The target is a bacterial DUF6314 domain-containing protein, possibly a single domain of it: MFDLWQELQKINHYHYQSQPGANSVMGWAGAGSGDVTCELDDQQTLYFKEAGQFTLQQNGYTVDTQNEFIWQRLNEHQIKLLHSRFGRNNAVELFVLSYHAETQQWISDAAHVCADDLYSSTVQWQDNAVEFSWTITGPRKQENLHYRYTR

The starting design is an 85-residue minibinder: MEEFERDGNTITVYVDPDEDPENDITVVLVRDEDGNPVSAALFKGSDVTRDDIDGIDFANFLYLNPSSFKTEEDVRDFMRKVRNN

Predicted starting complex, target first:
């Protein structure tokens, strides 16, 4: 079994790519990378802080980025994902990831709905990395985001 | 520039307009009760509502290191670099 909970605790680095679809009017195409700092609380909540840089595809300008996800272990086969946004007191729930043994993937149980947009994700182990892929679909959006988390 | 309060924080929306509104860019800056920047995000466009800011639209947001934005001029300089490099 791909033990996402244990592997997340070992991550030190991320690489991130964003590729807006041809008809997407929002989102920033580009790539970035940086450091991951993990903080485990009560054995059930993992704060997953990303700090690094992102280079805009449009003009090559590099910006400093800072982001935080919160992973909450619900049971052996389910992990809830949240985003801290303005800080941990304002964290917002994205979705629950459930383990699918046939594919050895963690997959969002239900798409997160923000206005008319649907957010879903798949997490897999590949090449000694946690590969975390997002699909966002809406009236004005077709986005694919990809994180590669490594030790 | 629009400014409002949410949950004890001050949220400021900075728009850098373009001749073509589809090329506008927006920075949302969040300051705590002491006025310190605690969050910042970069948006493409200017069609950002208060509900968008409250939502989980993080994929359209490029979350920035907020410590670079102490003054309005810091934000304006940043937006010019985003547009012009």

The site combines strands and loops. Binder Phe58, in helix 2, starts against target Phe69, His83, Leu94, Tyr119 and Trp134, and the following loop pairs its backbone with target Asp64 and Gln66. The binder's strands meet target loop residues Trp28 and Phe86, while helix 3 covers target Tyr61 and Val63. All structures and binding effects described here are computed, not measured.

## Candidate 1

I11G+I56D leaves predicted binding about the same. In helix 2, Asp56 largely gives up isoleucine's packing against target Val92, Leu94 and His112, which seems dispensable here. Binder position 11, in strand 2, has no consistent contact either way.

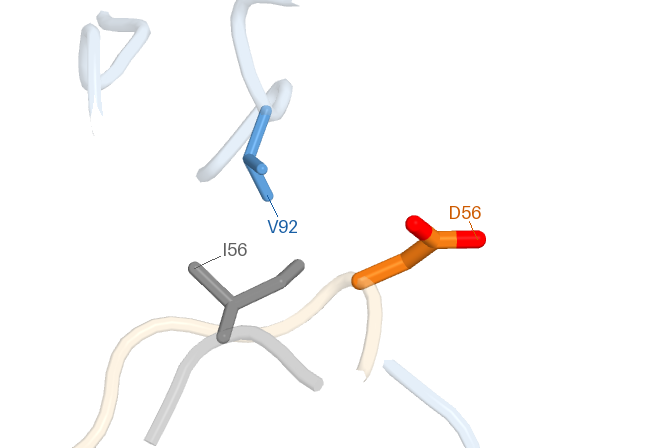
I56D near target Val92, with the old binder superposed on the new pose (old side chain gray, new orange, target residues blue). Throughout, dashed lines are the polar contacts of just the one model drawn; the description keeps to bonds found in a majority of the models.

## Candidate 2

With K44I+L64Q, predicted binding is much weaker. Strand 4 loses the hydrogen bond from its Lys44 to target Gly27, loop residue 64 loosens from target Val63, and binder Asn65 loses its backbone pairing. Either mutation could be responsible.

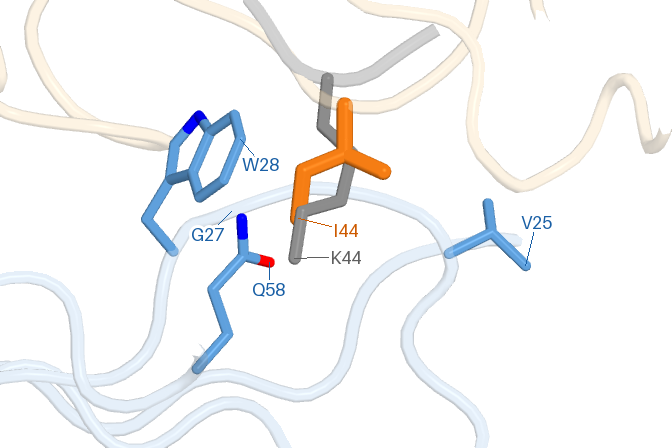
K44I beside target Gly27 and Trp28.

## Candidate 3

N65S+N85Q makes little difference to predicted affinity. Binder Ser65 still pairs with target Asp64, through backbone atoms that both residues share. The binder's terminal Gln85 trades a hydrogen bond to target Asn59 for added contact with target Tyr61.

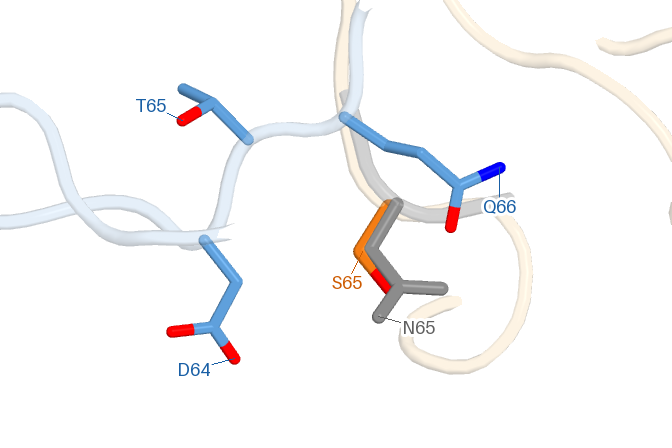
N65S alongside target Asp64, Thr65 and Gln66.

## Candidate 4

N65D is expected to bind about as well as the start. The same backbone pairing survives, despite placing an acid beside target Asp64.

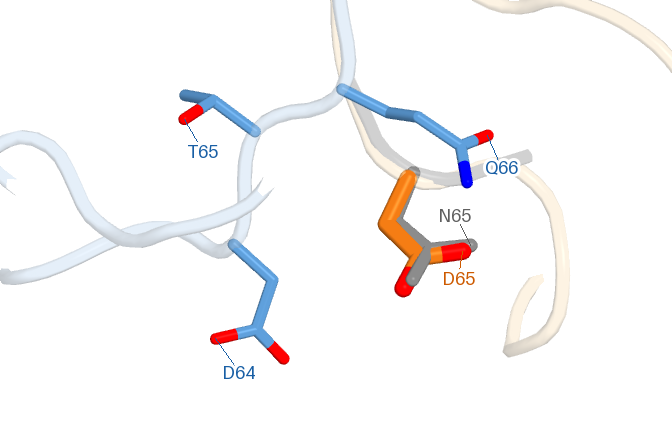
N65D alongside target Asp64, Thr65 and Gln66.

## Candidate 5

Predicted affinity holds steady with N60F. This helix 2 position leaves target Met26 for Lys141 and Glu143, apparently an even exchange.

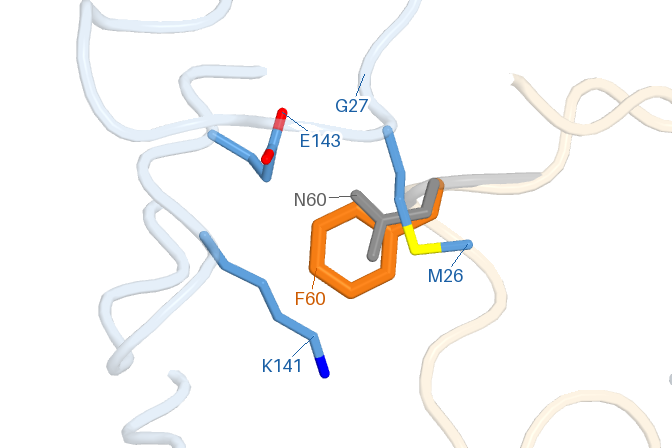
N60F with target Met26, Lys141 and Glu143.

## Candidate 6

L42Y+L62Y is expected to be a weaker binder. Strand 4's Tyr42 keeps its hold on target Trp28, but loop residue 62 leaves target Phe54 and Thr65, now hydrogen-bonding to Glu143 in a shifted pose. Leucine's niche may not accommodate a larger ring.

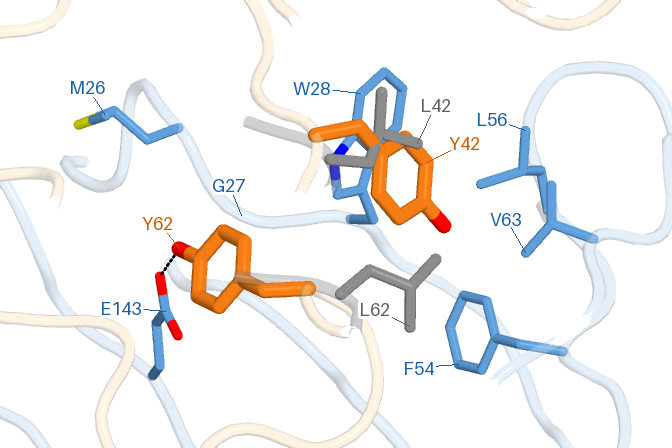
L42Y+L62Y around target Trp28, Phe54 and Glu143.

## Candidate 7

For L42K+Y63F, predicted affinity decreases sharply. No reliable pose emerges, so any explanation is tentative. Lysine puts a charge where binder Leu42 lay against target Trp28, and binder Tyr63, beside target His83 and Arg85, loses its hydroxyl.

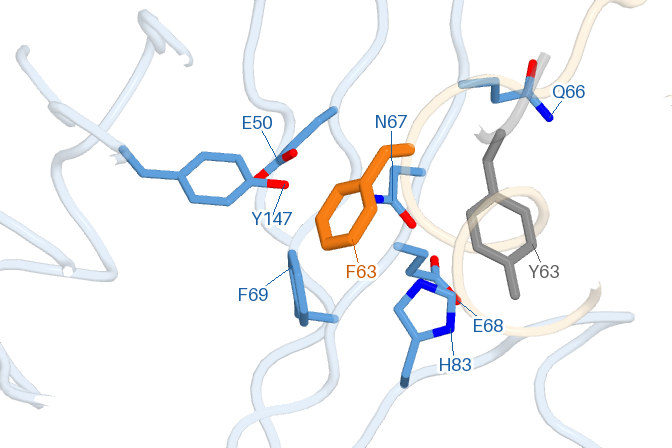
Y63F superposed on the earlier design's pose, near target Gln66, Asn67 and His83.

## Candidate 8

Predicted binding is weaker with L62W+N85S. Binder Trp62 finds no stable contact to replace leucine's with target Phe54 and Thr65, again suggesting too much bulk. The binder's terminus also loses its hydrogen bond to target Asn59.

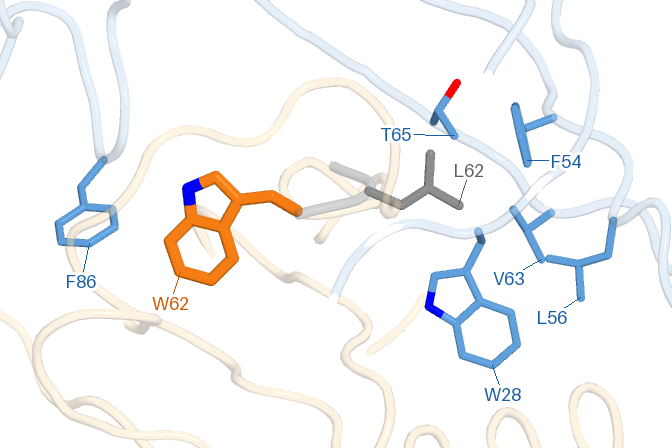
L62W with target Trp28, Phe54 and Thr65.

## Candidate 9

F61Y increases predicted affinity and replaces the start as the running best. Neither ring at this loop position touches the target consistently, so direct contacts do not explain the gain. Elsewhere, binder Arg6, Asn9 and Val38 now engage target Phe86, suggesting an indirect effect on how the binder sits.

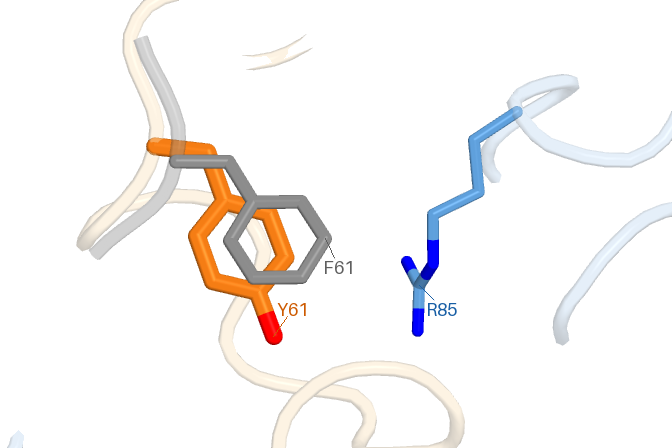
F61Y shown with target Arg85.

## Candidate 10

Adding Y63T+V82I leaves predicted binding essentially unchanged. Binder Thr63 loses the ring's packing against target His83 and Arg85, but keeps the backbone pairing with Gln66 and hydrogen-bonds to Asn67. Helix 3's Ile82 adds contact with target Trp28 and Leu56, possibly compensating.

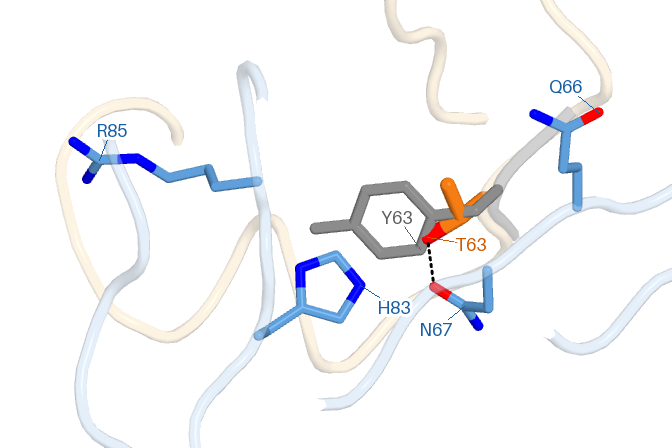
Y63T near target Gln66, Asn67, His83 and Arg85.

## Candidate 11

With F43I+D54N, predicted binding is stronger, and both join F61Y in the running best. Strand 4's residue 43 still rests on target Met26, and helix 1's residue 54 still only grazes target Arg85 and Phe86. A branched side chain may suit the strand, or removing a charge may help, but the contacts cannot settle it.

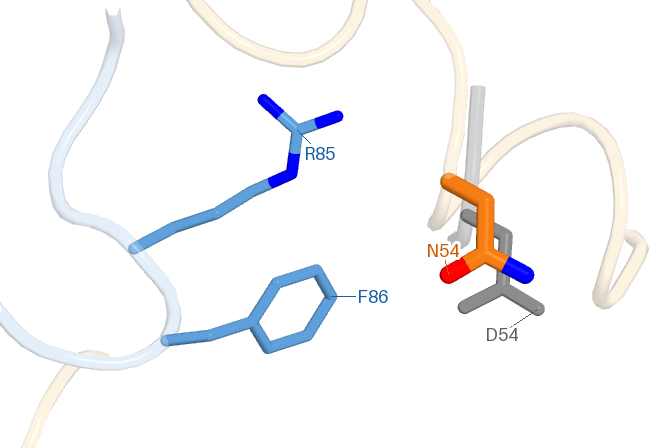
D54N near target Arg85 and Phe86.

## Candidate 12

A59D+N65F is expected to be a much weaker binder. In the running best, helix 2's Ala59 sits against target Phe69, His83 and Leu94, where binder Phe58 began. Aspartate instead forms a salt bridge with target Lys141, close to the like-charged Glu143, and the pose moves. The largely nonpolar pocket probably rejects charge, although binder Phe65, now paired with target Asp64, may contribute.

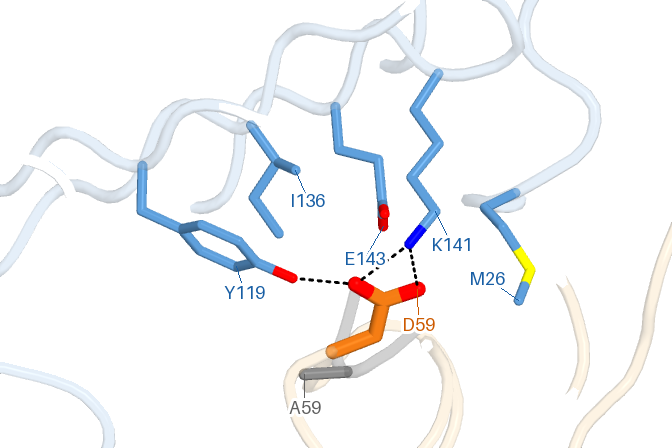
A59D near target Tyr119, Lys141 and Glu143, with the old binder superposed on the new pose.

## Candidate 13

K44V+A59F decreases predicted affinity. Binder Phe59 leaves alanine's pocket for target Tyr119, Trp134, Ile136 and Leu145, perhaps for lack of room. Binder Val44 retains target Trp28 but loses lysine's backbone hydrogen bond to Met26, so both mutations are suspects.

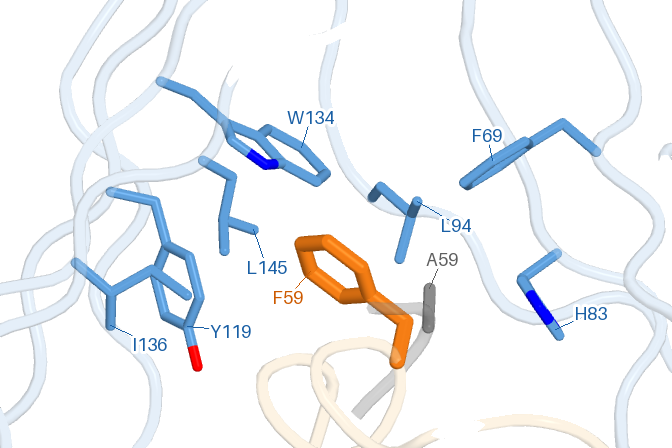
A59F among target Phe69, His83, Tyr119 and Trp134.

## Candidate 14

N9F+I56P has no clear effect on predicted binding. Strand 2's Phe9 exchanges a hydrogen bond to target Phe86 for packing against it. Binder Pro56 keeps target Leu94 and Tyr119 while losing Phe95 and Trp134; proline is often tolerated at the start of a helix.

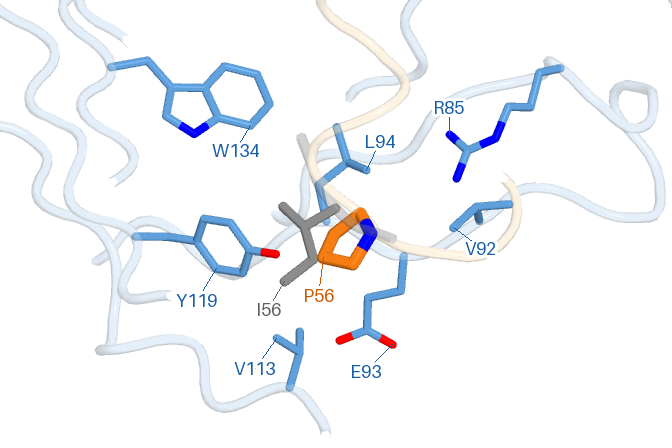
I56P near target Leu94, Val113 and Tyr119.

## Candidate 15

Predicted affinity stays level with D57E+K81R, which preserves both charges. Helix 2's Glu57 keeps the salt bridge to target Lys141, though not the hydrogen bond to Tyr119. Helix 3's residue 81 only brushes target Tyr61 in either form.

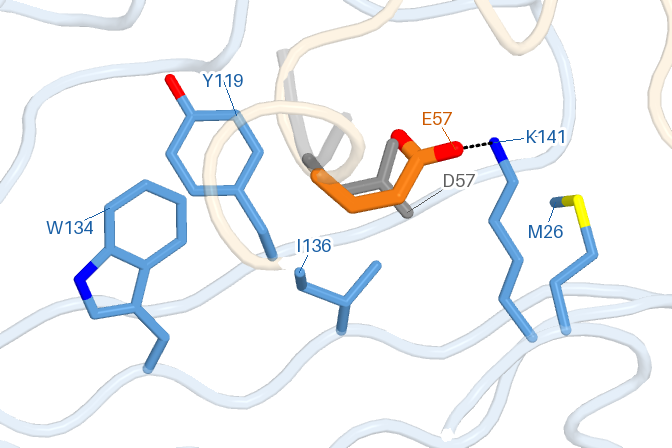
D57E beside target Tyr119 and Lys141.

## Candidate 16

L64R+N65T makes predicted binding far weaker. Binder Arg64 presses against target Thr65, Gln66 and Asn67, on a strand that leucine only skimmed, while binder residue 65 loses target Gln66. The pose shifts and contacts with target Phe86 are lost, suggesting that this loop helps position the whole binder.

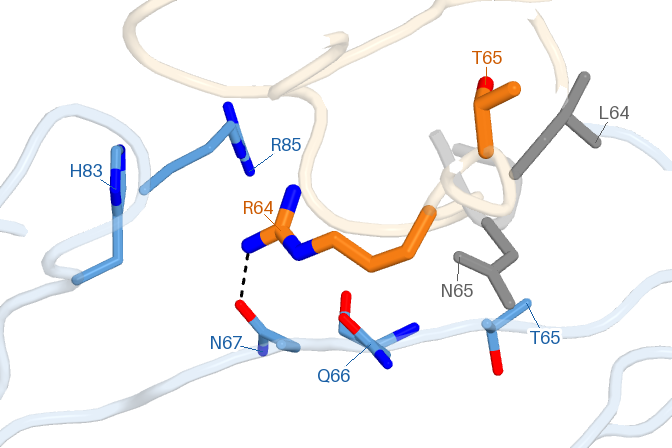
L64R+N65T along target Thr65, Gln66 and Asn67, with the old binder superposed on the new pose.

## Candidate 17

R6W is expected to be a weaker binder. Strand 1's new tryptophan contacts target Phe86 as arginine did, but binder Asn9 and Val38 lose their hold on that residue. The rigid indole may crowd them out.

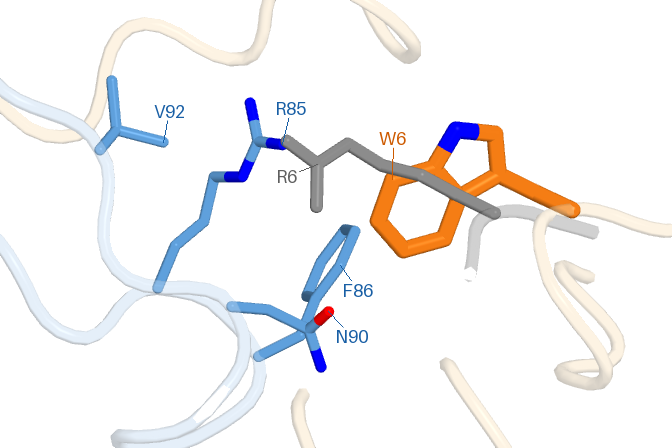
R6W beside target Arg85 and Phe86.

## Candidate 18

With V48I+G55L, predicted affinity decreases greatly. Both are loop positions: binder Ile48 loosens from target Met26, and binder Leu55 loses glycine's backbone hydrogen bond to target Arg85. The turn into helix 2 may need glycine's flexibility, though neither mutation is tested alone.

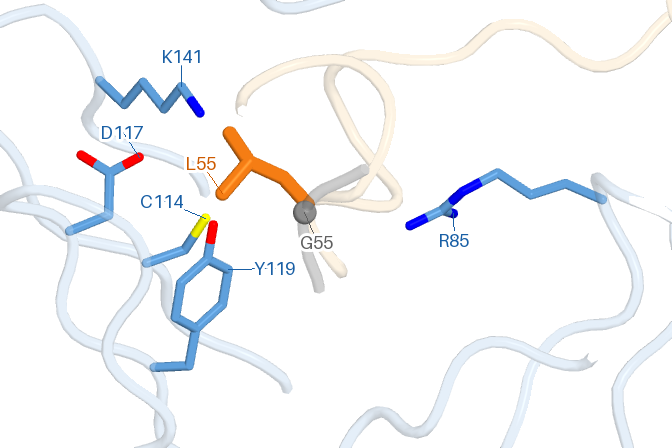
G55L near target Arg85 and Cys114.

## What this target wants

The best design overall carries F43I+D54N+F61Y and is predicted to bind more strongly than the start, with a confidently modelled interface: MEEFERDGNTITVYVDPDEDPENDITVVLVRDEDGNPVSAALIKGSDVTRDDINGIDFANYLYLNPSSFKTEEDVRDFMRKVRNN

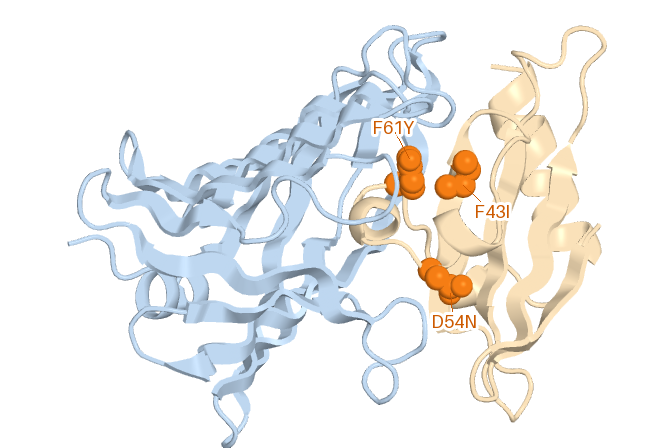
The final complex, with the target pale blue, the binder pale orange and side chains that differ from the start as orange spheres.

The predictions favor a binder with Tyr61, the only gain traced to a single mutation, and with Ile43 and Asn54 together. Helix 2 carries much of the interface: small Ala59 against target Phe69, His83 and Leu94, nonpolar Ile56 beside target Tyr119, and an acid at 57 for target Lys141. Binder Leu42, Lys44 and Leu62 surround target Trp28, binder Arg6, Asn9 and Val38 hold target Phe86, and the backbone at binder position 63 pairs with target Gln66.

Binder positions 56, 57, 60 and 65 tolerate some substitutions, whereas tryptophan at 6 lowers predicted affinity. On the less certain evidence of paired mutations, the predictions also favor keeping Lys44, Gly55 and Leu64, and avoiding charge at 42 or 59 and large rings at 59 or 62.